# Designing an antibody Fv against a HicA family toxin

The target is a bacterial addiction module toxin of the HicA family: MPKRLNAREIEAFLKKGGFVLVSQEGSHRKWMNRSTGRMVIVPMHQGKELPIGTMMSIIKGSGLSKDFFGL

The starting Fv, with VH and VL each numbered sequentially, is: VH: QVQLQQSGAELVRPGTSVKMSCKAAGYTSTEFFMGWIKQRPGHGLEWIGDIYIDKGATNYNEKFKVKATLTADTSSVTAYMQLSSLTSEDSAIYYCTRWERGGRKYWGQGTLVTVSA VL: DIVMTQSPSSLAMSVGQKVTLSCKSSQSLYHSGLKKNLLAWYQQKPGQSPKMLVYFASTRASGVPDRFIGSGSGTDFTLTISSVQAEDLADYFCQQSFSSTLTFGAGTKLELK

Predicted structure:
């Protein structure tokens, strides 16, 4: 069952997964995993769900398993 | 070829401050965390904190949050650590390290700090 | 903070013997998101900076001899040196990166007879 998460939900999972916010430029927030060095950028748009392609690209780039995000 | 070059040994008095440096040589990017580790004889290794060189974001061990201040100069790819209100407990070797894939792959040679009355 | 307990505190061994070093954590180091145990092993020879031997509990770092074998999961981890060499005289530390506050074990000193 494909769920869609908004940016704040994705960031909550990233933080739980060991990512820290390292910079922000406009609506784009850069997160880096302290354990792996992986980096992802989350586009922040006021509570809107992320496009499913964008959401899946962030999850893949994070190196965290899809089930970690409740998907 | 990655090298972390630390500033020289410090002999300082109690109650003063000291600032040491760690320069990353051989890097083409500033997008990494530089960490700091304290080692005292008989006390093992203690993590002090990390700083993201590019933007200065910091993560501290709560134990060291008042004692240590981490800063960075992105243009010279140099991290700094200042230790304040020095006591004999601060006498140690201080290492800078770079995080990479699950651990601390690169280590500087260490900076010896001796706090003596 | 996650407490890391290493044992023994020291031991003396002859060249060629098998050495097993223990590291136990006060809570699980298994990260369900990464599917990895966030535990590293370091070697520190006298007068030198530490050197990473193993990360993610069992992945040997580049350039580290095959005789160094990390294993274990959850709270119980071991570093095995399958056939000790003279150059393995060092202190050995485990370190967890599961928590936001990184902690090290107190170390095991390996001495050669």
């Amino acid at each position: 069952m494909p769920k869609r998460l908004n940016a704040r939900e994705i960031e909550a999972f990233l933080k739980k997964g060991g990512f820290v916010l390292v910079s922000q430029e406009g609506s784009h927030r850069k997160w880096m995993n302290r354990s792996t060095g992986r980096m992802v950028i989350v586009p922040m748009h006021q509570g809107k769900e992320l496009p499913i392609g964008t959401m899946m690209s962030i999850i893949k780039g994070s190196g965290l398993s899809k089930d970690f995000f409740g998907l | 070829q990655v090298q972390l070059q630390q500033s020289g040994a410090e002999l300082v008095r109690p109650g003063t401050s000291v600032k040491m440096s760690c320069k990353a040589a051989g890097y083409t990017s500033t997008e990494f965390f530089m960490g700091w580790i304290k080692q005292r004889p008989g006390h093992g290794l203690e993590w002090i904190g990390d700083i993201y060189i590019d933007k200065g974001a910091t993560n501290y061990n709560e134990k060291f949050k008042v004692k240590a201040t981490l800063t960075a100069d992105t243009s010279s790819v140099t991290a700094y650590m200042q230790l304040s209100s020095l006591t004999s407990e601060d006498s140690a070797i201080y290492y800078c390290t770079r995080w990479e894939r699950g651990g601390r792959k690169y280590w500087g040679q260490g900076t010896l700090v001796t706090v003596s009355a | 903070d996650i407490v890391m307990t290493q044992s023994p505190s020291s031991l003396a061994m002859s060249v060629g013997q098998k050495v097993t070093l223990s590291c136990k954590s006060s809570q699980s180091l298994y990260h369900s998101g990464l599917k990895k145990n966030l535990l590293a092993w370091y070697q520190q020879k006298p007068g030198q900076s530490p050197k990473m031997l193993v990360y993610f509990a069992s992945t040997r770092a580049s350039g580290v001899p095959d005789r160094f074998i990390g294993s274990g999961s959850g709270t119980d981890f071991t570093l095995t040196i399958s056939s000790v060499q003279a150059e393995d005289l060092a202190d050995y530390f485990c370190q967890q990166s599961f928590s936001s506050t990184l902690t090290f074990g107190a170390g095991t000193k390996l001495e050669l007879k």

All structures here are computer models, and the binding outcomes are predictions drawn from them, not measurements.

## CDR-H2 and the strand around target Val22

Does VH Lys55→Tyr favour or disfavour binding, compared with the starting design, our first reference?

Result: It is predicted to disfavour binding strongly. In the reference, this CDR-H2 lysine rests against target Ser23. With tyrosine, the model finds no reliable placement for the Fv. A rigid ring may fit poorly where a flexible, charged chain sat.

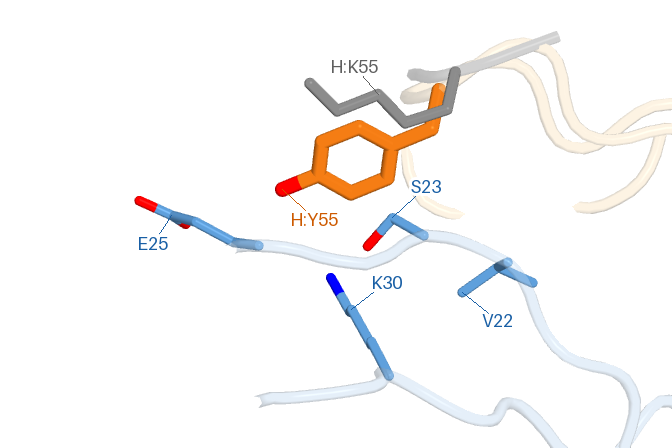
VH Lys55→Tyr near target Val22, Ser23, Glu25 and Lys30, with the old side chain in gray, the new one in orange and target residues in blue. These views use one predicted model apiece and draw its polar contacts as dashes; the text goes by what most predictions agree on, which may be fewer bonds.

Can the variant with VH Tyr52→Met and VH Ala57→Leu out-bind the reference?

Result: No, it is predicted to fall short. VH Tyr52 lies against target Val22 and Met32, while VH Ala57 only grazes target Leu21 and Val22. The variant has no dependable pose, and either the lost ring or the bulkier leucine could be responsible.

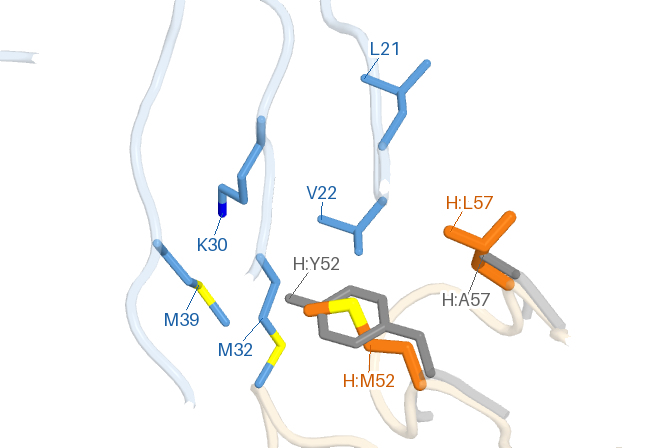
VH Tyr52→Met and VH Ala57→Leu near target Leu21, Val22, Lys30, Met32 and Met39.

## Heavy and light loops across the binding face

Would the variant with VH Arg101→Lys and VL Ser32→Tyr outcompete the reference?

Result: Yes, in the prediction it would, and it becomes the new reference. Neither side chain does much directly. VH 101, in CDR-H3, skims target Ser35 and Thr36 before and after. VL 32, in CDR-L1, goes from brushing target Ser65 and Phe68 to brushing Gly63 and Ser65.

The pose shifts, however. VH Phe33 and VH Asp50 now pack against target Arg34, and VH Ala57 against target Val22. Lost are the VH Glu31 salt bridge to target Lys30, the VH Trp47 contact with target Arg34 and the VL His31 hydrogen bond to target Gly17. The new seating may explain the gain, but neither mutation can be credited alone.

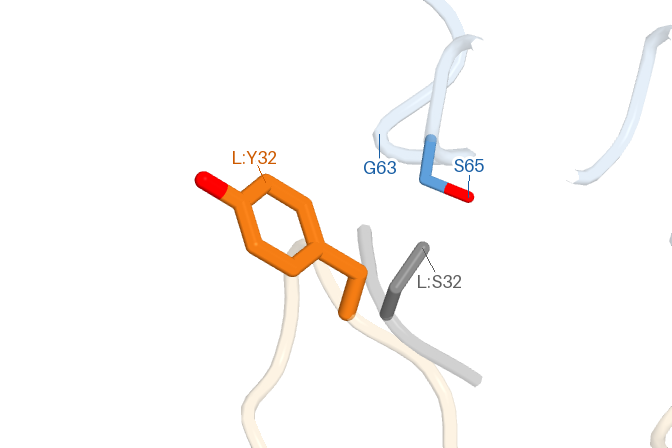
VL Ser32→Tyr near target Gly63 and Ser65, with the old binder laid onto the new pose.

What is the binding outcome of VH Tyr52→Arg?

Result: A large predicted reduction. The tyrosine covers target Val22, and with arginine the complex cannot be placed with confidence. Both substitutions at this position remove the ring and leave the pose uncertain, suggesting that this hydrophobic patch prefers an aromatic partner.

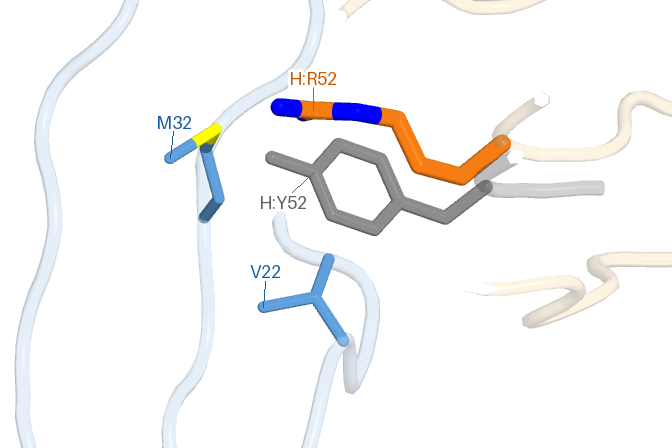
VH Tyr52→Arg beside target Val22 and Met32.

Can VL Phe98→Asn be regarded as beneficial for engaging the target?

Result: No, it is predicted to be detrimental. This CDR-L3 phenylalanine packs against target Phe68 and makes a backbone hydrogen bond with target Gly18. Asparagine keeps no stable contact. The pose moves, and VL His31 leaves target Thr36 and Gly63 for Gly17 and Phe68. The ring probably holds the loop in place in a way a small polar group cannot.

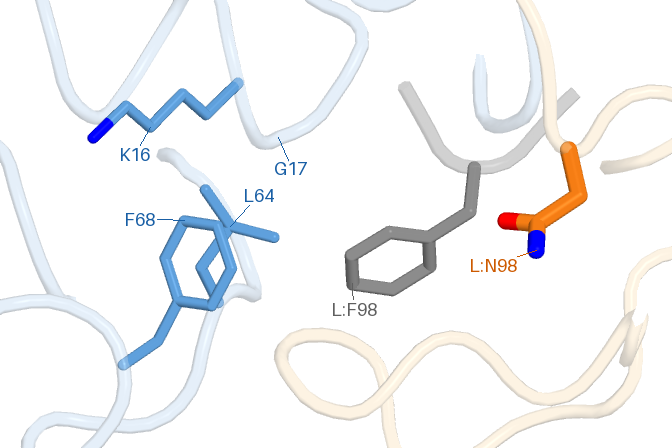
VL Phe98→Asn near target Lys16, Gly17, Leu64 and Phe68.

Does VH Lys101→Tyr improve binding?

Result: No, it makes predicted binding worse. Tyrosine packs against target Thr36, which lysine hardly reached, but the Fv shifts. VH Glu31 regains its salt bridge and VL Tyr32 hydrogen-bonds to target Asp67. Meanwhile, packing is lost between VH Asp50 and target Arg34, VH Asn59 and target Val20, and VL His31 and target Thr36. The trade appears to cost more than it returns.

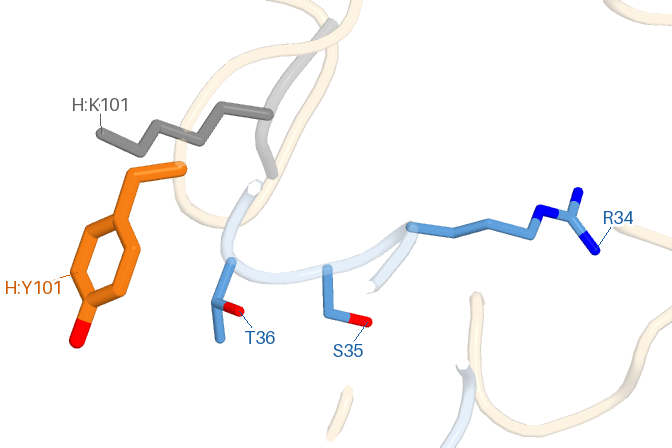
VH Lys101→Tyr beside target Arg34, Ser35 and Thr36.

## CDR-L1 and CDR-H2

Does VL Leu34→Glu favour or disfavour binding?

Result: It favours binding in the model and is carried forward. The CDR-L1 leucine packed against target Thr36. Glutamate keeps that contact and adds a salt bridge to target Arg38, while the VL Gly33 backbone gains a hydrogen bond to the same arginine. The likely advantage is a charge pair added without giving up packing.

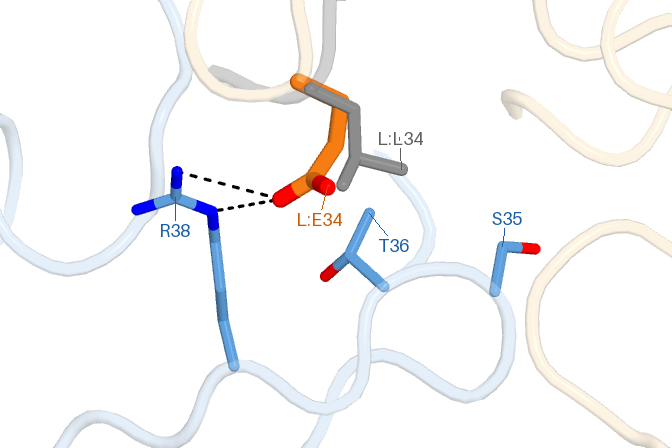
VL Leu34→Glu near target Ser35, Thr36 and Arg38.

Can the VL Gly33→His variant out-bind the reference?

Result: No, the prediction has it falling short. Glycine uses its backbone to hydrogen-bond with target Arg38 and Gly63. Histidine packs against both and bonds to Arg38, but the backbone link to Gly63 disappears, as does the VL Phe98 contact with target Leu64. VH Arg104 also ends up near the like-charged target Arg34. Glycine may permit a close backbone approach that a side chain spoils.

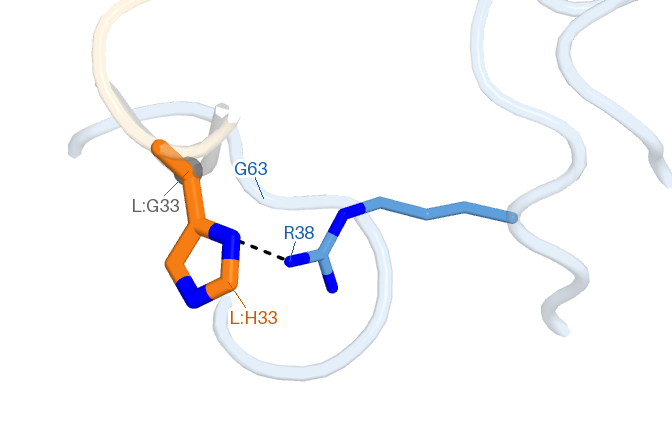
VL Gly33→His beside target Arg38 and Gly63.

Would the VH Lys55→Trp variant outcompete the reference?

Result: No, it would be expected to lose. In the current pose, lysine only grazes target Val22, whereas tryptophan packs against target Ser23. The contacts do not explain the loss, though it echoes the tyrosine result and suggests that aromatics are a poor match here.

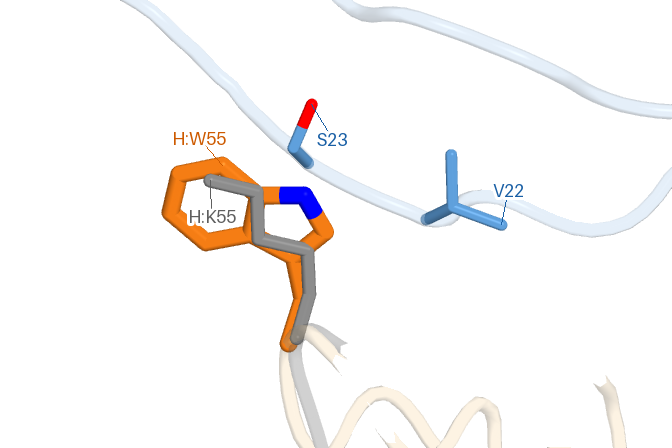
VH Lys55→Trp near target Val22 and Ser23.

What is the binding outcome of VL His31→Phe?

Result: A predicted improvement, making this variant the reference. Histidine sat against target Thr36 and Gly63. Phenylalanine keeps those contacts and extends to target Arg38 and Leu64, although VL Phe98 lets go of Leu64. A nonpolar ring plausibly fills this site better and avoids burying polar atoms.

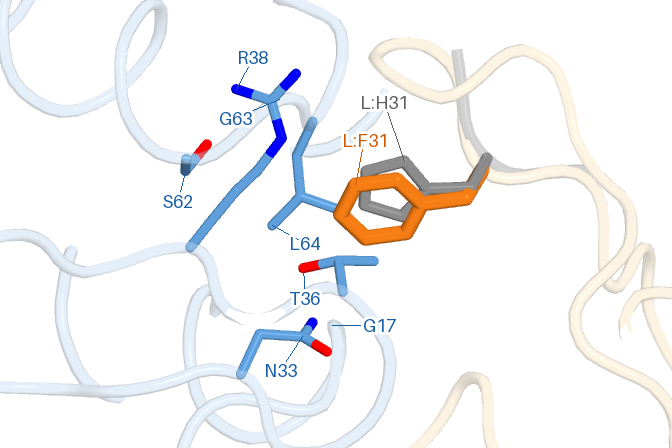
VL His31→Phe among target Gly17, Asn33, Thr36, Arg38, Ser62, Gly63 and Leu64.

## Around target Arg34

Can VH Phe33→Val be regarded as beneficial?

Result: No, it is predicted to be inconsequential, and the reference stays. The CDR-H1 phenylalanine spans target Val20, Val22 and Arg34, while valine reaches only Arg34. VH Tyr52 also loses target Met32. New contacts may compensate: VH Lys55 meets target Ser23, VH Asn59 hydrogen-bonds to the target Leu21 backbone, and VL Phe98 returns to target Leu64.

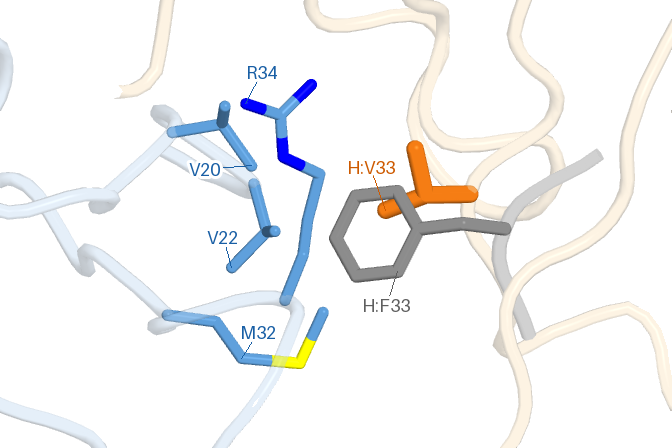
VH Phe33→Val near target Val20, Val22, Met32 and Arg34.

Does VL Leu102→Asp improve binding?

Result: No, it is roughly neutral in the prediction, so leucine stays. At this CDR-L3 position, packing against target Arg34 gives way to a salt bridge with it. That arginine already pairs with VH Asp50, so another acid may only just repay the lost packing and the cost of shedding water.

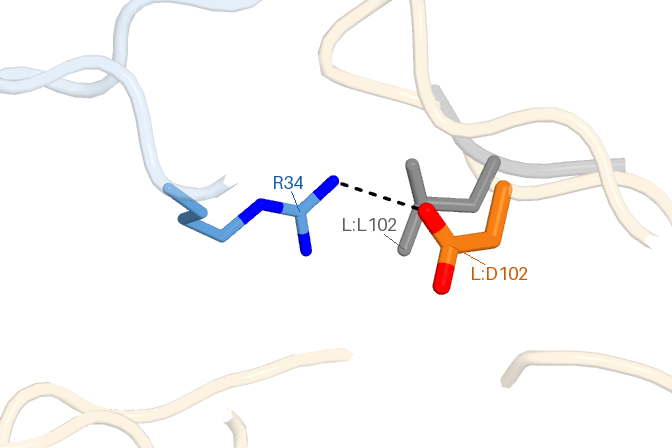
VL Leu102→Asp beside target Arg34.

## CDR-L1 and CDR-L3

Do VL Glu34→Asp and VL Leu38→Val together favour or disfavour binding?

Result: They are predicted to disfavour it. Aspartate keeps the salt bridge to target Arg38 and the contact with target Thr36, but no longer packs along the arginine as glutamate does. Valine touches target Ser35 just as leucine did. The shorter acid is a plausible cause, though the valine may contribute.

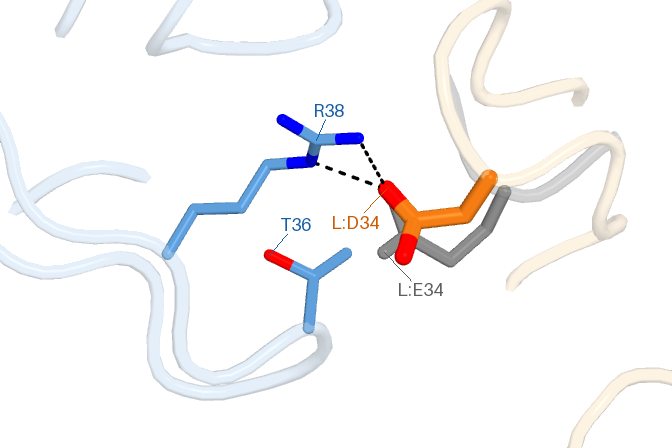
VL Glu34→Asp near target Thr36 and Arg38.

Can the variant with VL Glu34→Lys and VL Ser100→Asp out-bind the reference?

Result: No, it is predicted to fall far short. Lysine still touches target Thr36, but loses the salt bridge and brings a positive charge near target Arg38. At VL 100, aspartate gains a salt bridge to target Lys15 and keeps the backbone bond to target Arg34. It gives up serine's hydrogen bonds to the Lys15 backbone and its packing against target Gly18. Either mutation, or both, could drive the drop.

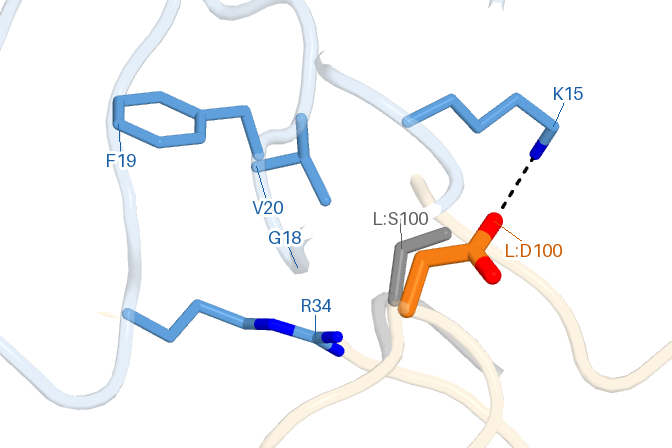
VL Ser100→Asp near target Lys15, Gly18, Phe19, Val20 and Arg34.

Would the VL Phe31→Asn variant outcompete the reference?

Result: No, the model suggests it would lose. Phenylalanine nestles against target Thr36, Arg38, Gly63 and Leu64. Asparagine loses Arg38 and makes only glancing contact with the rest. Along with the histidine comparison, this points to a preference for a large nonpolar ring.

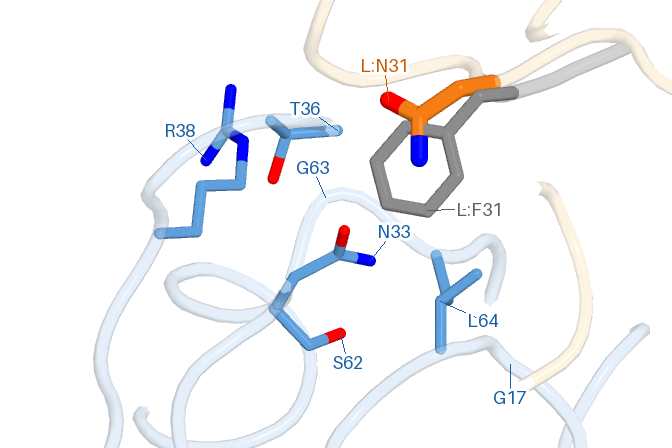
VL Phe31→Asn among target Gly17, Asn33, Thr36, Arg38, Ser62, Gly63 and Leu64.

What is the binding outcome of VL Glu34→Asn with VL Leu102→Gln?

Result: A predicted reduction. Neutral asparagine forfeits the salt bridge and scarcely reaches target Thr36 or Arg38. Glutamine only brushes target Arg34, offering neither leucine's packing nor aspartate's charge. VL Ser100 also stops packing against target Lys15. Both sites loosen, so the loss cannot be assigned to one mutation.

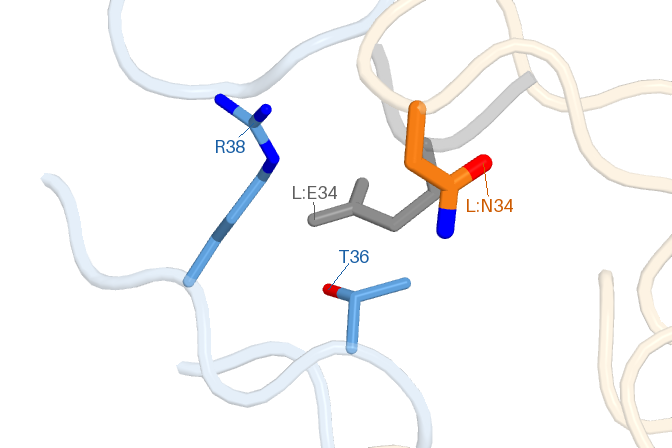
VL Glu34→Asn near target Thr36 and Arg38.

## The whole interface

The best design carries VH Arg101→Lys, VL His31→Phe, VL Ser32→Tyr and VL Leu34→Glu. It is predicted to bind far better than the starting Fv, with a confidently modelled interface.

Its sequence is: VH: QVQLQQSGAELVRPGTSVKMSCKAAGYTSTEFFMGWIKQRPGHGLEWIGDIYIDKGATNYNEKFKVKATLTADTSSVTAYMQLSSLTSEDSAIYYCTRWEKGGRKYWGQGTLVTVSA VL: DIVMTQSPSSLAMSVGQKVTLSCKSSQSLYFYGEKKNLLAWYQQKPGQSPKMLVYFASTRASGVPDRFIGSGSGTDFTLTISSVQAEDLADYFCQQSFSSTLTFGAGTKLELK

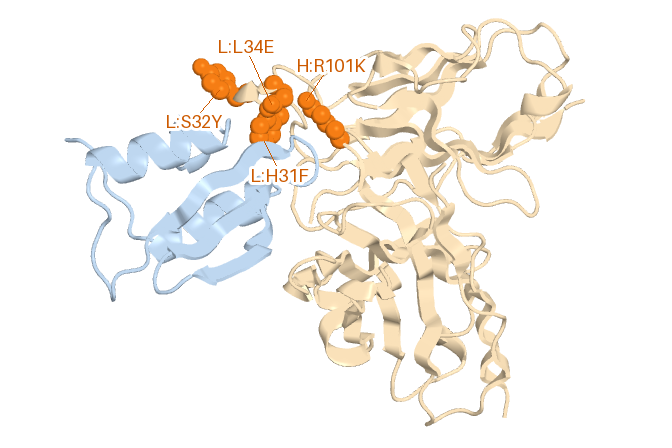
The final complex, with the target in pale blue, the binder in pale orange and the side chains that differ from the start as orange spheres.

The predictions favour a binder that engages the target from Arg34 to Arg38 with both packing and charge. Around target Arg38, that means a nonpolar ring at VL 31, glycine at VL 33 and an acid with the reach of glutamate at VL 34. Target Arg34 pairs with VH Asp50, and either leucine or aspartate serves beside it at VL 102. Target Ser35 is held by hydrogen bonds from VH Gly102 and VL Ser97.

On the flanks, the models favour aromatics at VH 52, over target Val22 and Met32, and at VL 98, against target Phe68. VL Ser100 bonds to the target Lys15 backbone, though it was never changed alone. VH 33 tolerates valine as well as phenylalanine.

The predictions argue against aromatics at VH 55, tyrosine at VH 101, histidine at VL 33 and small polar residues at VL 31 or VL 98. Every variant that replaced VL Glu34 also fared worse, although each carried a second mutation. A new contact is not enough by itself: the clearest predicted gains from single mutations come from side chains that keep their existing contacts while reaching further.